Side-chain swaps in an antibody Fv against an Hpt domain-containing protein

The target sequence, from an Hpt domain-containing protein of Bdellovibrionota: MQVPVELKIKYLSRRIQDIEKLKVSLDQGDYTLAVKLGHQVKGNAVTFDVPQIAFIGLEIEKAAKKQDKERVKILVEKMESAIANAQSSIHA

The starting binder, an antibody Fv: VH: QVHLQQSGAELMKPGASVKISCKASGYTFKIHDLEWVKQRPGHGLEWIGDIIIPPDDPNYNENFKGKATFTADSSSNTAYMQLSSLTSEDSAVYYCARMTKKKKEIDVYWGQGTLVTVSA VL: DIVMTQSPSSLTVTAGEKVTMSCKSSQSLSRRLGLRYYLTWYQQIPGQPPKLLIYWDSTRISGVPDRFTGSGSGTDFTLTINSVQAEDLAVYYCQNYNPIRITFGAGTKLELK

Modelled complex:
Amino acid sequence: MQVPVELKIKYLSRRIQDIEKLKVSLDQGDYTLAVKLGHQVKGNAVTFDVPQIAFIGLEIEKAAKKQDKERVKILVEKMESAIANAQSSIHA
Amino acid sequence: QVHLQQSGAELMKPGASVKISCKASGYTFKIHDLEWVKQRPGHGLEWIGDIIIPPDDPNYNENFKGKATFTADSSSNTAYMQLSSLTSEDSAVYYCARMTKKKKEIDVYWGQGTLVTVSA
Amino acid sequence: DIVMTQSPSSLTVTAGEKVTMSCKSSQSLSRRLGLRYYLTWYQQIPGQPPKLLIYWDSTRISGVPDRFTGSGSGTDFTLTINSVQAEDLAVYYCQNYNPIRITFGAGTKLELK
């Protein structure tokens, strides 16, 4: 049920690092990281009490498989914003 | 109350692989973080990486990517670290450690250590 | 990577003395929720696994005696043992606890005269 707050902090920090790498790879036309991140977040975001990004992860995975660069970029920014909101709401 | 029991000492030849286990007992399946740490004789502590379980989210120190691989079996409360392509530099005591949180306090439980000796 | 430099490498003291040891990071450490720094102190008695003493730069674990005090900020951190006891003979490690990468200092060995 409850995820320890330190692990939620760690999870969110790792996803921000993934987004930084993903932005670089997208500019190079490489969708591999976007598919991987989308699939991962879709599968585990609920467990870390951030269900709002699970759906975004699904949408990223779908868009990345179609190599829809513009939609992936929009979704990545949406996920980045959702993660930032989740980080700011963690008040131990 | 949380106890981490590691597998026993290993005597290995160069080039081999070894798999160290870390079995948790005491309590209750929860999301937890398991750290792996290396300590060479006469040297300090070196962080290898961690894995958040479940679902498995491994994270490796760049210096150990390709050397260490983390897995877990949630049904047996056992985590594993495999070290590949062993050399004398891999001779060390290896620890697993688990962070827990009770109320608002953090604590870290350590396994007893596993000595790996790599001899030519 | 953030390098953690501990000084001195060893200390020899008399029981009851006040001991201070330094841990410096190559750059400012991350802060938990904008508050305390992710700086941890471990004690390792020979032949035993490390034992957590202090986390979030200054928070003592329950059961750790009051004589242990963590302080500092930014890049400069200190572990103080107010009145050294025989059971305090150990190596003390500082640790940068970072969500992505953890690094340890090389340790400060405390010996009794």

The site is mostly helical. Target Lys10, Arg14 and Arg15 form a positive patch facing acidic heavy-chain residues, target Val3, Leu7 and Phe48 offer nonpolar surface, and target Glu6 meets both antibody chains. Numbering is sequential along each chain. All structures and changes in binding described here are computed, not measured.

With alanine in place of heavy-chain Asp33 and leucine in place of heavy-chain Met99, would the complex be more or less stable? Less stable than the start, by prediction. Asp33 in CDR-H1 forms a salt bridge with target Lys10 and touches Leu7, while Met99 in CDR-H3 rests against target Glu6 and Leu7. The variant cannot be placed reliably. Losing the charge pair is a plausible cause, though the swaps are not separated.

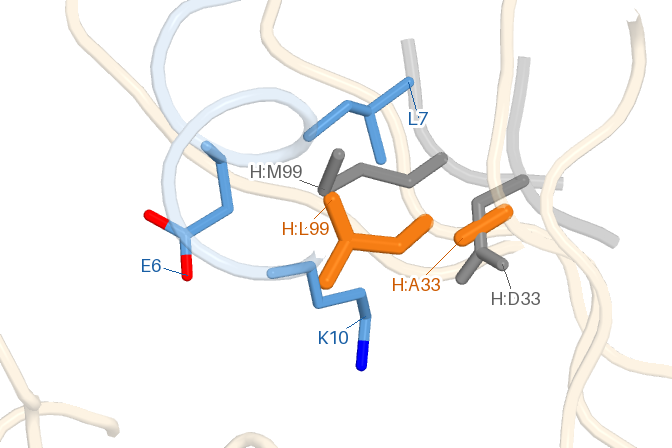
Alanine and leucine in place of heavy-chain Asp33 and Met99 near target Glu6, Leu7 and Lys10, with old side chains gray, new ones orange and target residues blue. Here and below, any dashes link polar atoms that lie close in one sampled model; a bond that most other predictions lack is treated as absent in the text.

How would you rate valine, leucine and glutamine in place of light-chain Leu33, Tyr38 and Trp56? Harmful to predicted binding. In the starting design, CDR-L1 Leu33 touches target Ile9 and Ile90, Tyr38 hydrogen-bonds to target Glu6, and CDR-L2 Trp56 lies against that same glutamate. No dependable pose emerges, but the smaller side chains probably cover less surface, and leucine cannot supply the tyrosine's hydrogen bond.

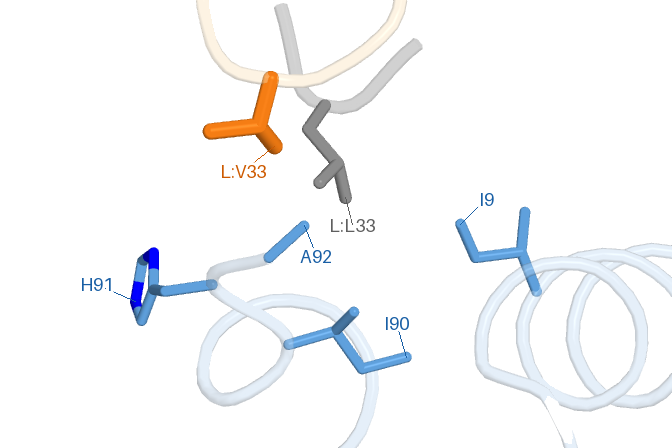
Valine in place of light-chain Leu33, overlaid on the earlier pose near target Ile9 and Ile90.

Does lysine in place of heavy-chain Ile52 make a better or a worse binder? A far worse one, as modelled. This CDR-H2 isoleucine sits against target Lys10 and Phe48. The new arrangement is uncertain, but a positive charge is presumably unwelcome between another lysine and a nonpolar ring.

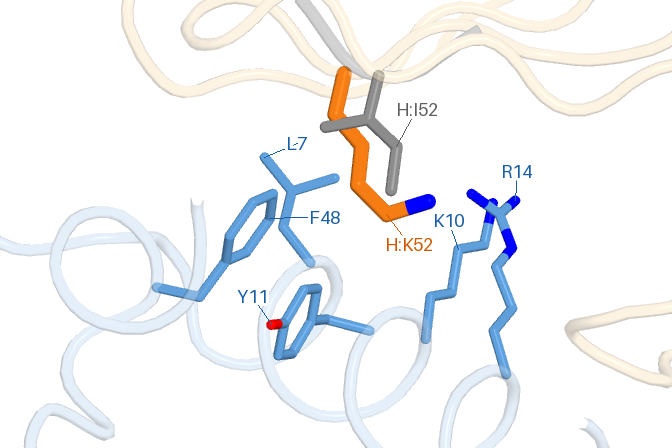
Lysine in place of heavy-chain Ile52, with target Lys10, Arg14 and Phe48.

Imagine isoleucine in place of light-chain Leu33 and glutamate in place of light-chain Tyr97. How would affinity compare with the start? It is predicted to be higher, and this variant becomes the current lead. Ile33 lets go of target Ile9 and Ile90. In CDR-L3, Glu97 gives up the tyrosine's packing and hydrogen bond with target Lys10 and sits near the like-charged target Glu6. Heavy-chain Asp57 gains a hydrogen bond to target Asn44, but some heavy-chain salt bridges disappear. These contacts do not explain the gain.

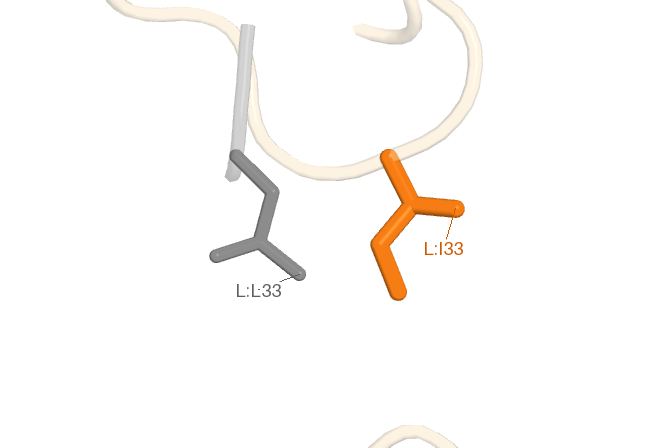
Isoleucine in place of light-chain Leu33, with the old binder overlaid on the new pose and no target residue close enough to draw.

What affinity change is expected from serine in place of heavy-chain Lys101? A predicted decrease. The CDR-H3 lysine has no lasting contact with the target, and serine only grazes target Pro4. Heavy-chain Asp57 loses its contacts with target Tyr11 and Asn44, while the light chain gains others with target Glu6, so the effect may be indirect.

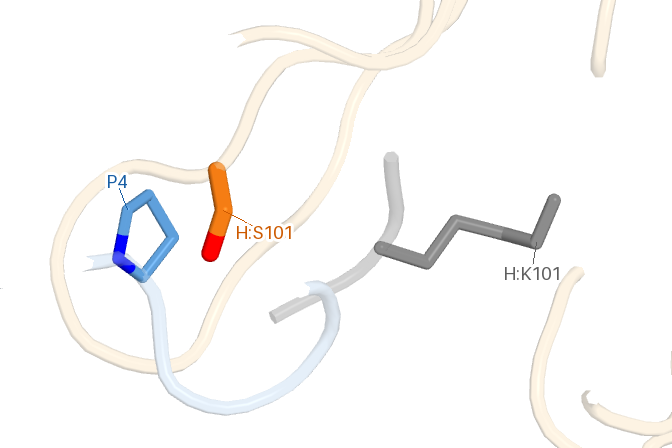
Serine in place of heavy-chain Lys101 near target Pro4, with the old binder overlaid on the new pose.

What do tyrosine and valine in place of heavy-chain Ile31 and His32, plus asparagine in place of light-chain Arg32, do to affinity? They sharply reduce it in the prediction. In the current lead, Ile31 nestles against target Met1, Val3 and Leu7, His32 brushes target Leu7, and Arg32 has no stable partner. The variant has no trustworthy pose. Tyrosine may be too bulky here, but any of the swaps could be responsible.

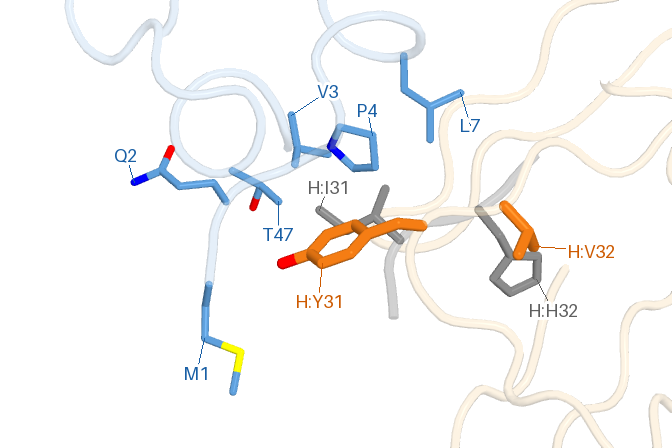
Tyrosine and valine in place of heavy-chain Ile31 and His32, with target Met1, Val3 and Leu7.

Would valine in place of heavy-chain Thr100 and leucine in place of light-chain Ile100 make the complex more or less stable? About equally stable, as computed, so the current lead stays. The CDR-H3 threonine only skims target Glu6, and valine makes no regular contact. In CDR-L3, leucine meets target Ser13, Arg14 and Gln17 just as isoleucine does.

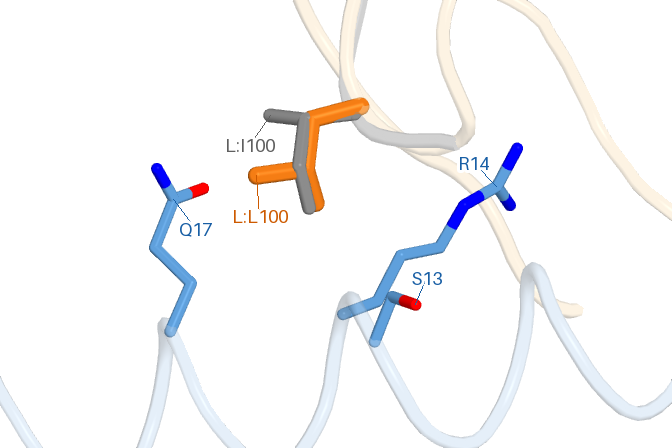
Leucine in place of light-chain Ile100, with target Ser13, Arg14 and Gln17.

How would you rate leucine, phenylalanine and proline in place of heavy-chain Ile31, Pro54 and Asp57? Very harmful to predicted binding, with no reliable pose. Ile31 covers the target's N-terminal residues, and Pro54 just reaches target Thr47. Asp57 in CDR-H2 pairs with target Arg15 and hydrogen-bonds to target Gln40 and Asn44. Proline's side chain can do neither, which makes it a suspect, although the other swaps may contribute.

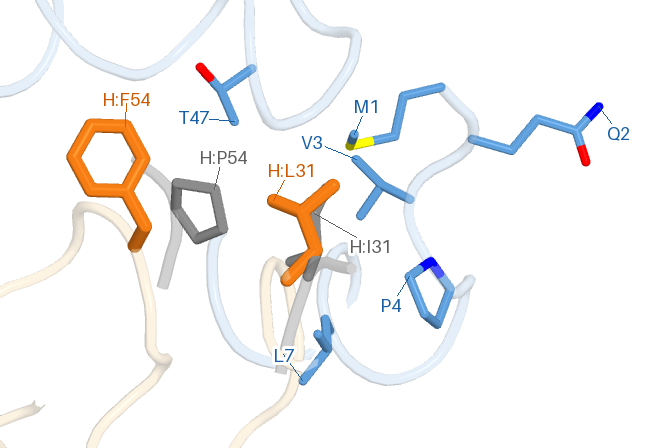
Leucine and phenylalanine in place of heavy-chain Ile31 and Pro54, with target Met1, Val3, Leu7 and Thr47.

Does leucine in place of light-chain Ile100, alone, give a better or a worse binder? Neither; predicted binding stays comparable, and the swap is not kept. Both side chains lie against target Ser13, Arg14 and Gln17, suggesting that this spot accepts either branching pattern.

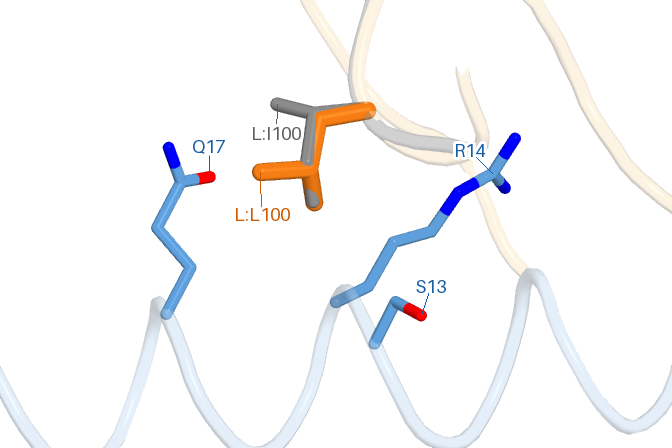
Leucine in place of light-chain Ile100, beside target Ser13, Arg14 and Gln17.

Imagine the current lead with serine in place of heavy-chain Asn59 and asparagine in place of heavy-chain Lys101. How would its affinity compare? It is predicted to be lower. Ser59 keeps the CDR-H2 contact with target Arg14, and Asn101 lightly touches target Pro4. Heavy-chain Asp50 and Ile52 gain contacts, while light-chain Pro99 leaves target Lys10 and Ser13. These mixed changes give no clear cause, though removing Lys101 again accompanies a decline.

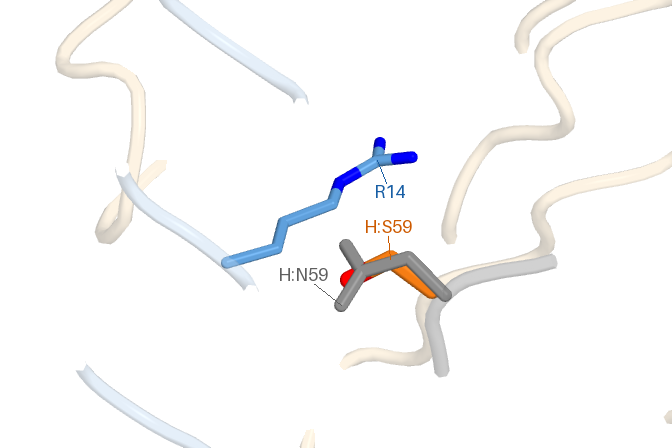
Serine in place of heavy-chain Asn59, with target Arg14.

What affinity change is expected from phenylalanine and valine in place of heavy-chain Pro55 and Thr100, with leucine in place of light-chain Ile100? A predicted increase, and all three swaps enter the current lead. Pro55 in CDR-H2 touches target Asn44 and Thr47, whereas phenylalanine spreads across target Val3, Lys8, Tyr11, Thr47 and Phe48. Heavy-chain Asp50 also regains its salt bridge with target Lys10. Because the other two swaps are neutral as a pair, the ring probably supplies the gain by covering more nonpolar surface.

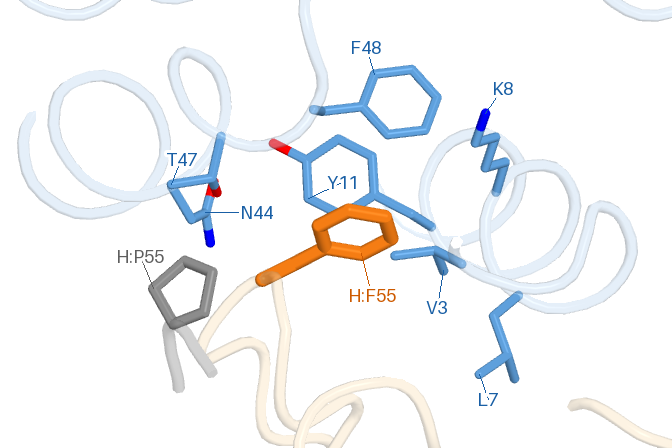
Phenylalanine in place of heavy-chain Pro55, with target Val3, Lys8, Tyr11, Thr47 and Phe48.

What do valine, isoleucine and threonine in place of heavy-chain Ile31, Pro54 and Pro58 do to affinity? They greatly reduce the modelled affinity. Val31 still touches target Met1 and Val3, position 54 moves from target Val3 to Met1, and position 58 remains peripheral. Heavy-chain Phe55, however, loses target Val3, Lys8 and Tyr11. Proline restricts the backbone, so replacing two may change how CDR-H2 presents its side chains.

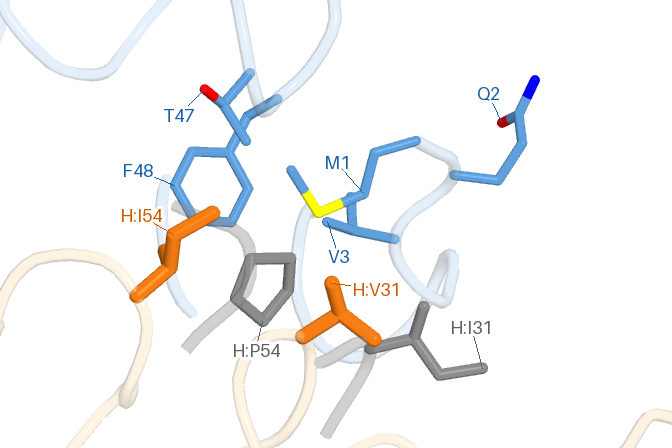
Valine and isoleucine in place of heavy-chain Ile31 and Pro54, with target Met1, Val3 and Phe48.

With serine in place of heavy-chain Phe29, would the complex be more or less stable? Less stable, by prediction. Neither residue consistently touches the target, yet heavy-chain Asp33 loses its packing against target Leu7, and heavy-chain Ile52 and Pro54 part from target Tyr11 and Val3. The phenylalanine may support CDR-H1 from within, a job for which serine is too small and polar.

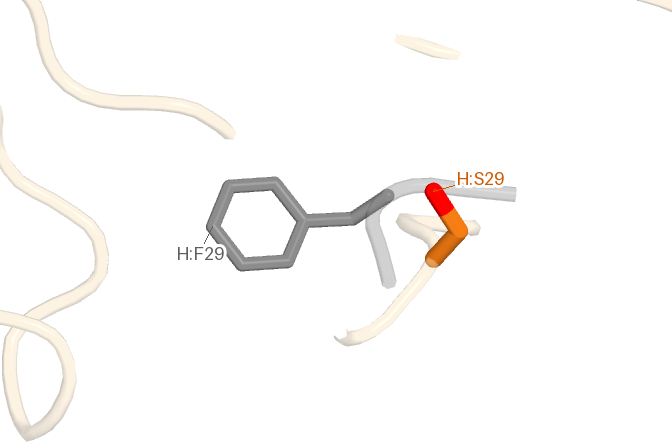
Serine in place of heavy-chain Phe29, with no target residue near enough to show.

How would you rate leucine, glutamate and asparagine in place of heavy-chain His32, Asp50 and Pro54? Very harmful to computed binding. In the current lead, His32 and Pro54 touch target Pro4 and Val3, and CDR-H2 Asp50 bridges target Lys10 and Arg14. Glutamate keeps the charge but may be too long for that arrangement. With three swaps and an uncertain pose, the cause stays open.

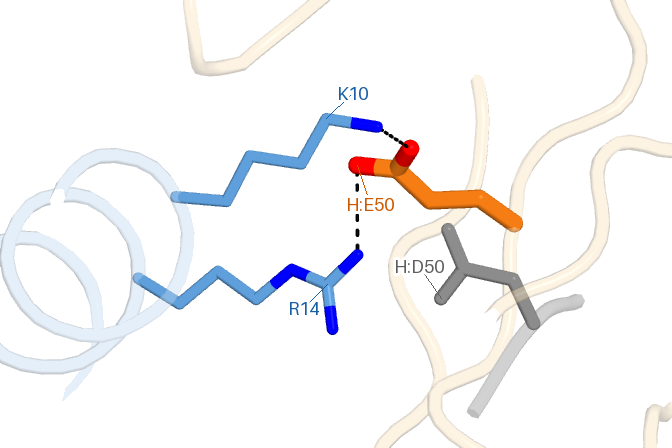
Glutamate in place of heavy-chain Asp50, with target Lys10 and Arg14.

Do arginine in place of heavy-chain Asp33 and threonine in place of heavy-chain Pro58 make a better or a worse binder? A far worse one, as predicted. Arg33 puts a positive charge beside target Lys10, where aspartate forms a salt bridge. The pose shifts, and that lysine loses heavy-chain Glu35 and Asp50 as partners while gaining light-chain Glu97. Position 58 stays marginal, so charge reversal seems the likelier cause, though it is not isolated.

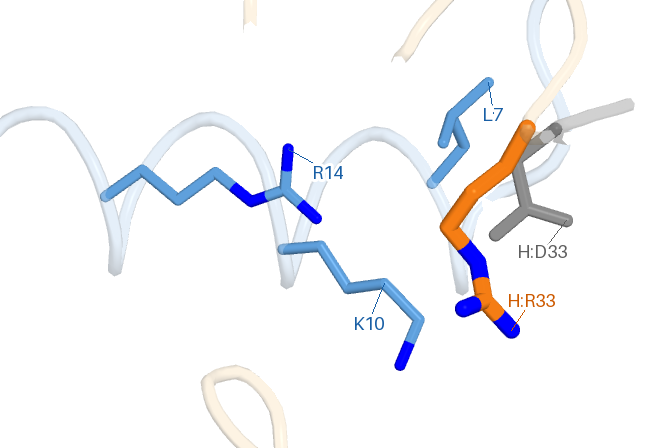
Arginine in place of heavy-chain Asp33, with target Leu7, Lys10 and Arg14.

Imagine arginine in place of heavy-chain Asp57 and threonine in place of heavy-chain Pro58. How would affinity compare? It is predicted to be much lower, and no convincing pose results. In the current lead, Asp57 pairs with target Arg14 and Arg15, which would probably repel another arginine. Pro58 hardly reaches the target, but every variant with threonine there fares badly, so that swap may share the blame.

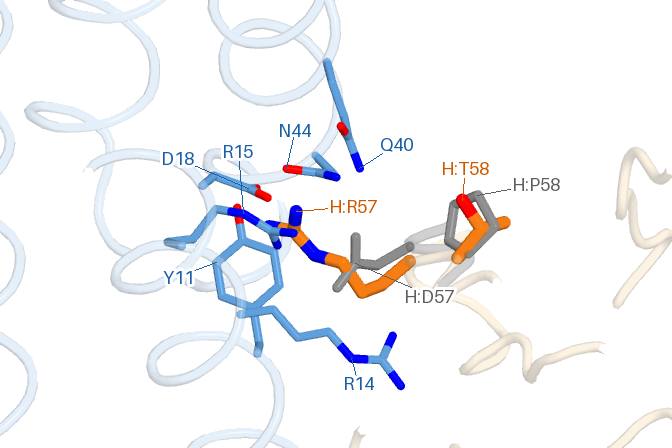
Arginine and threonine in place of heavy-chain Asp57 and Pro58, overlaid on the earlier pose near target Arg14, Arg15 and Gln40.

What affinity change is expected from isoleucine in place of heavy-chain Lys101? A predicted decrease. Neither side chain holds a contact with the target, so the interface offers no explanation. Small polar and larger nonpolar replacements both fall short, hinting that lysine influences the shape or electrostatics of CDR-H3.

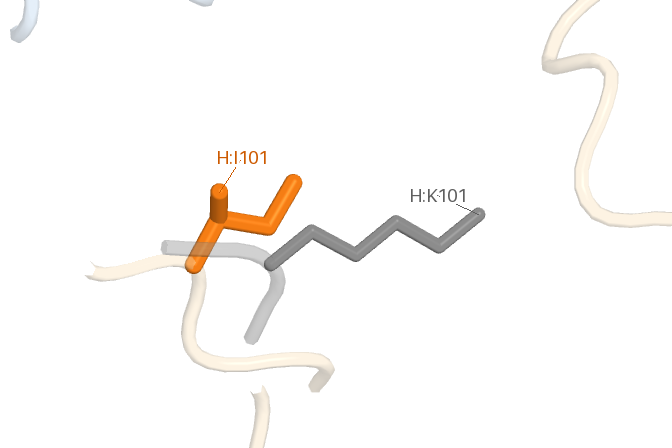
Isoleucine in place of heavy-chain Lys101, with no target residue close enough to appear.

What does glutamate in place of heavy-chain Asp57 do to affinity? It raises predicted affinity, and the swap is kept. Glutamate retains the salt bridges with target Arg14 and Arg15, the backbone hydrogen bond with Arg14 and the hydrogen bond to Gln40, but no longer rests on target Tyr11. Heavy-chain Ile52 and Pro54 now reach target Phe48, while heavy-chain Pro54 and Phe55 leave target Val3. The longer acid may let the loop settle differently while keeping its charge pairs.

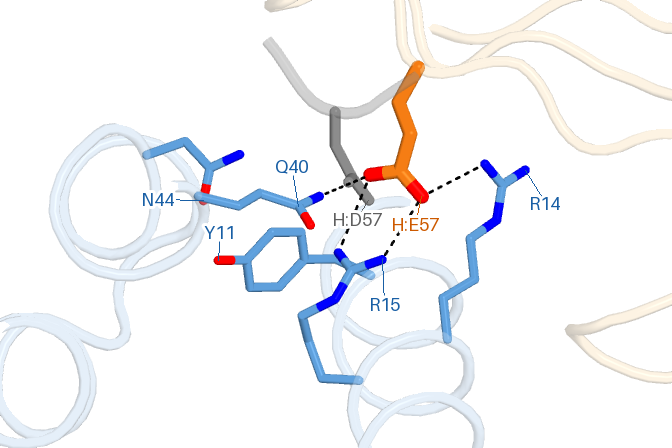
Glutamate in place of heavy-chain Asp57, with target Tyr11, Arg14, Arg15 and Gln40.

This variant is the best overall, with far better predicted binding than the start. It carries heavy-chain Phe55, Glu57 and Val100 and light-chain Ile33, Glu97 and Leu100.

The final binder: VH: QVHLQQSGAELMKPGASVKISCKASGYTFKIHDLEWVKQRPGHGLEWIGDIIIPFDEPNYNENFKGKATFTADSSSNTAYMQLSSLTSEDSAVYYCARMVKKKKEIDVYWGQGTLVTVSA VL: DIVMTQSPSSLTVTAGEKVTMSCKSSQSLSRRIGLRYYLTWYQQIPGQPPKLLIYWDSTRISGVPDRFTGSGSGTDFTLTINSVQAEDLAVYYCQNENPLRITFGAGTKLELK

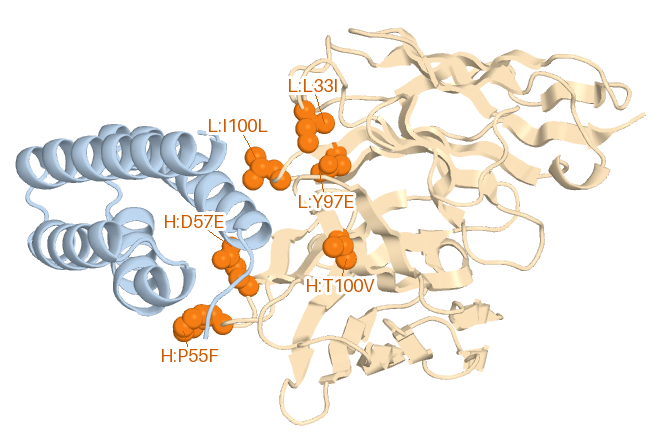
The whole final complex, with the target pale blue, the binder pale orange and side chains that differ from the start as orange spheres.

Against this target, the predictions favor acids facing the positive patch: heavy-chain Asp33, Glu35 and Asp50 around target Lys10, and glutamate over aspartate at heavy-chain position 57 for target Arg14 and Arg15. They also favor nonpolar packing alongside, with heavy-chain Ile31 on the target's N-terminus, heavy-chain Ile52 and Pro54 against target Leu7 and Phe48, and an aromatic ring at heavy-chain position 55 by target Thr47 and Phe48. Light-chain Pro99, with either leucine or isoleucine next to it at position 100, covers the helix around target Ser13 and Gln17.

The predictions argue against positive charges at heavy-chain position 52 and, on evidence from combined swaps, at 33 and 57. They also favor keeping heavy-chain Phe29 and Lys101 despite their lack of steady target contact and, more tentatively, the heavy-chain prolines at 54 and 58.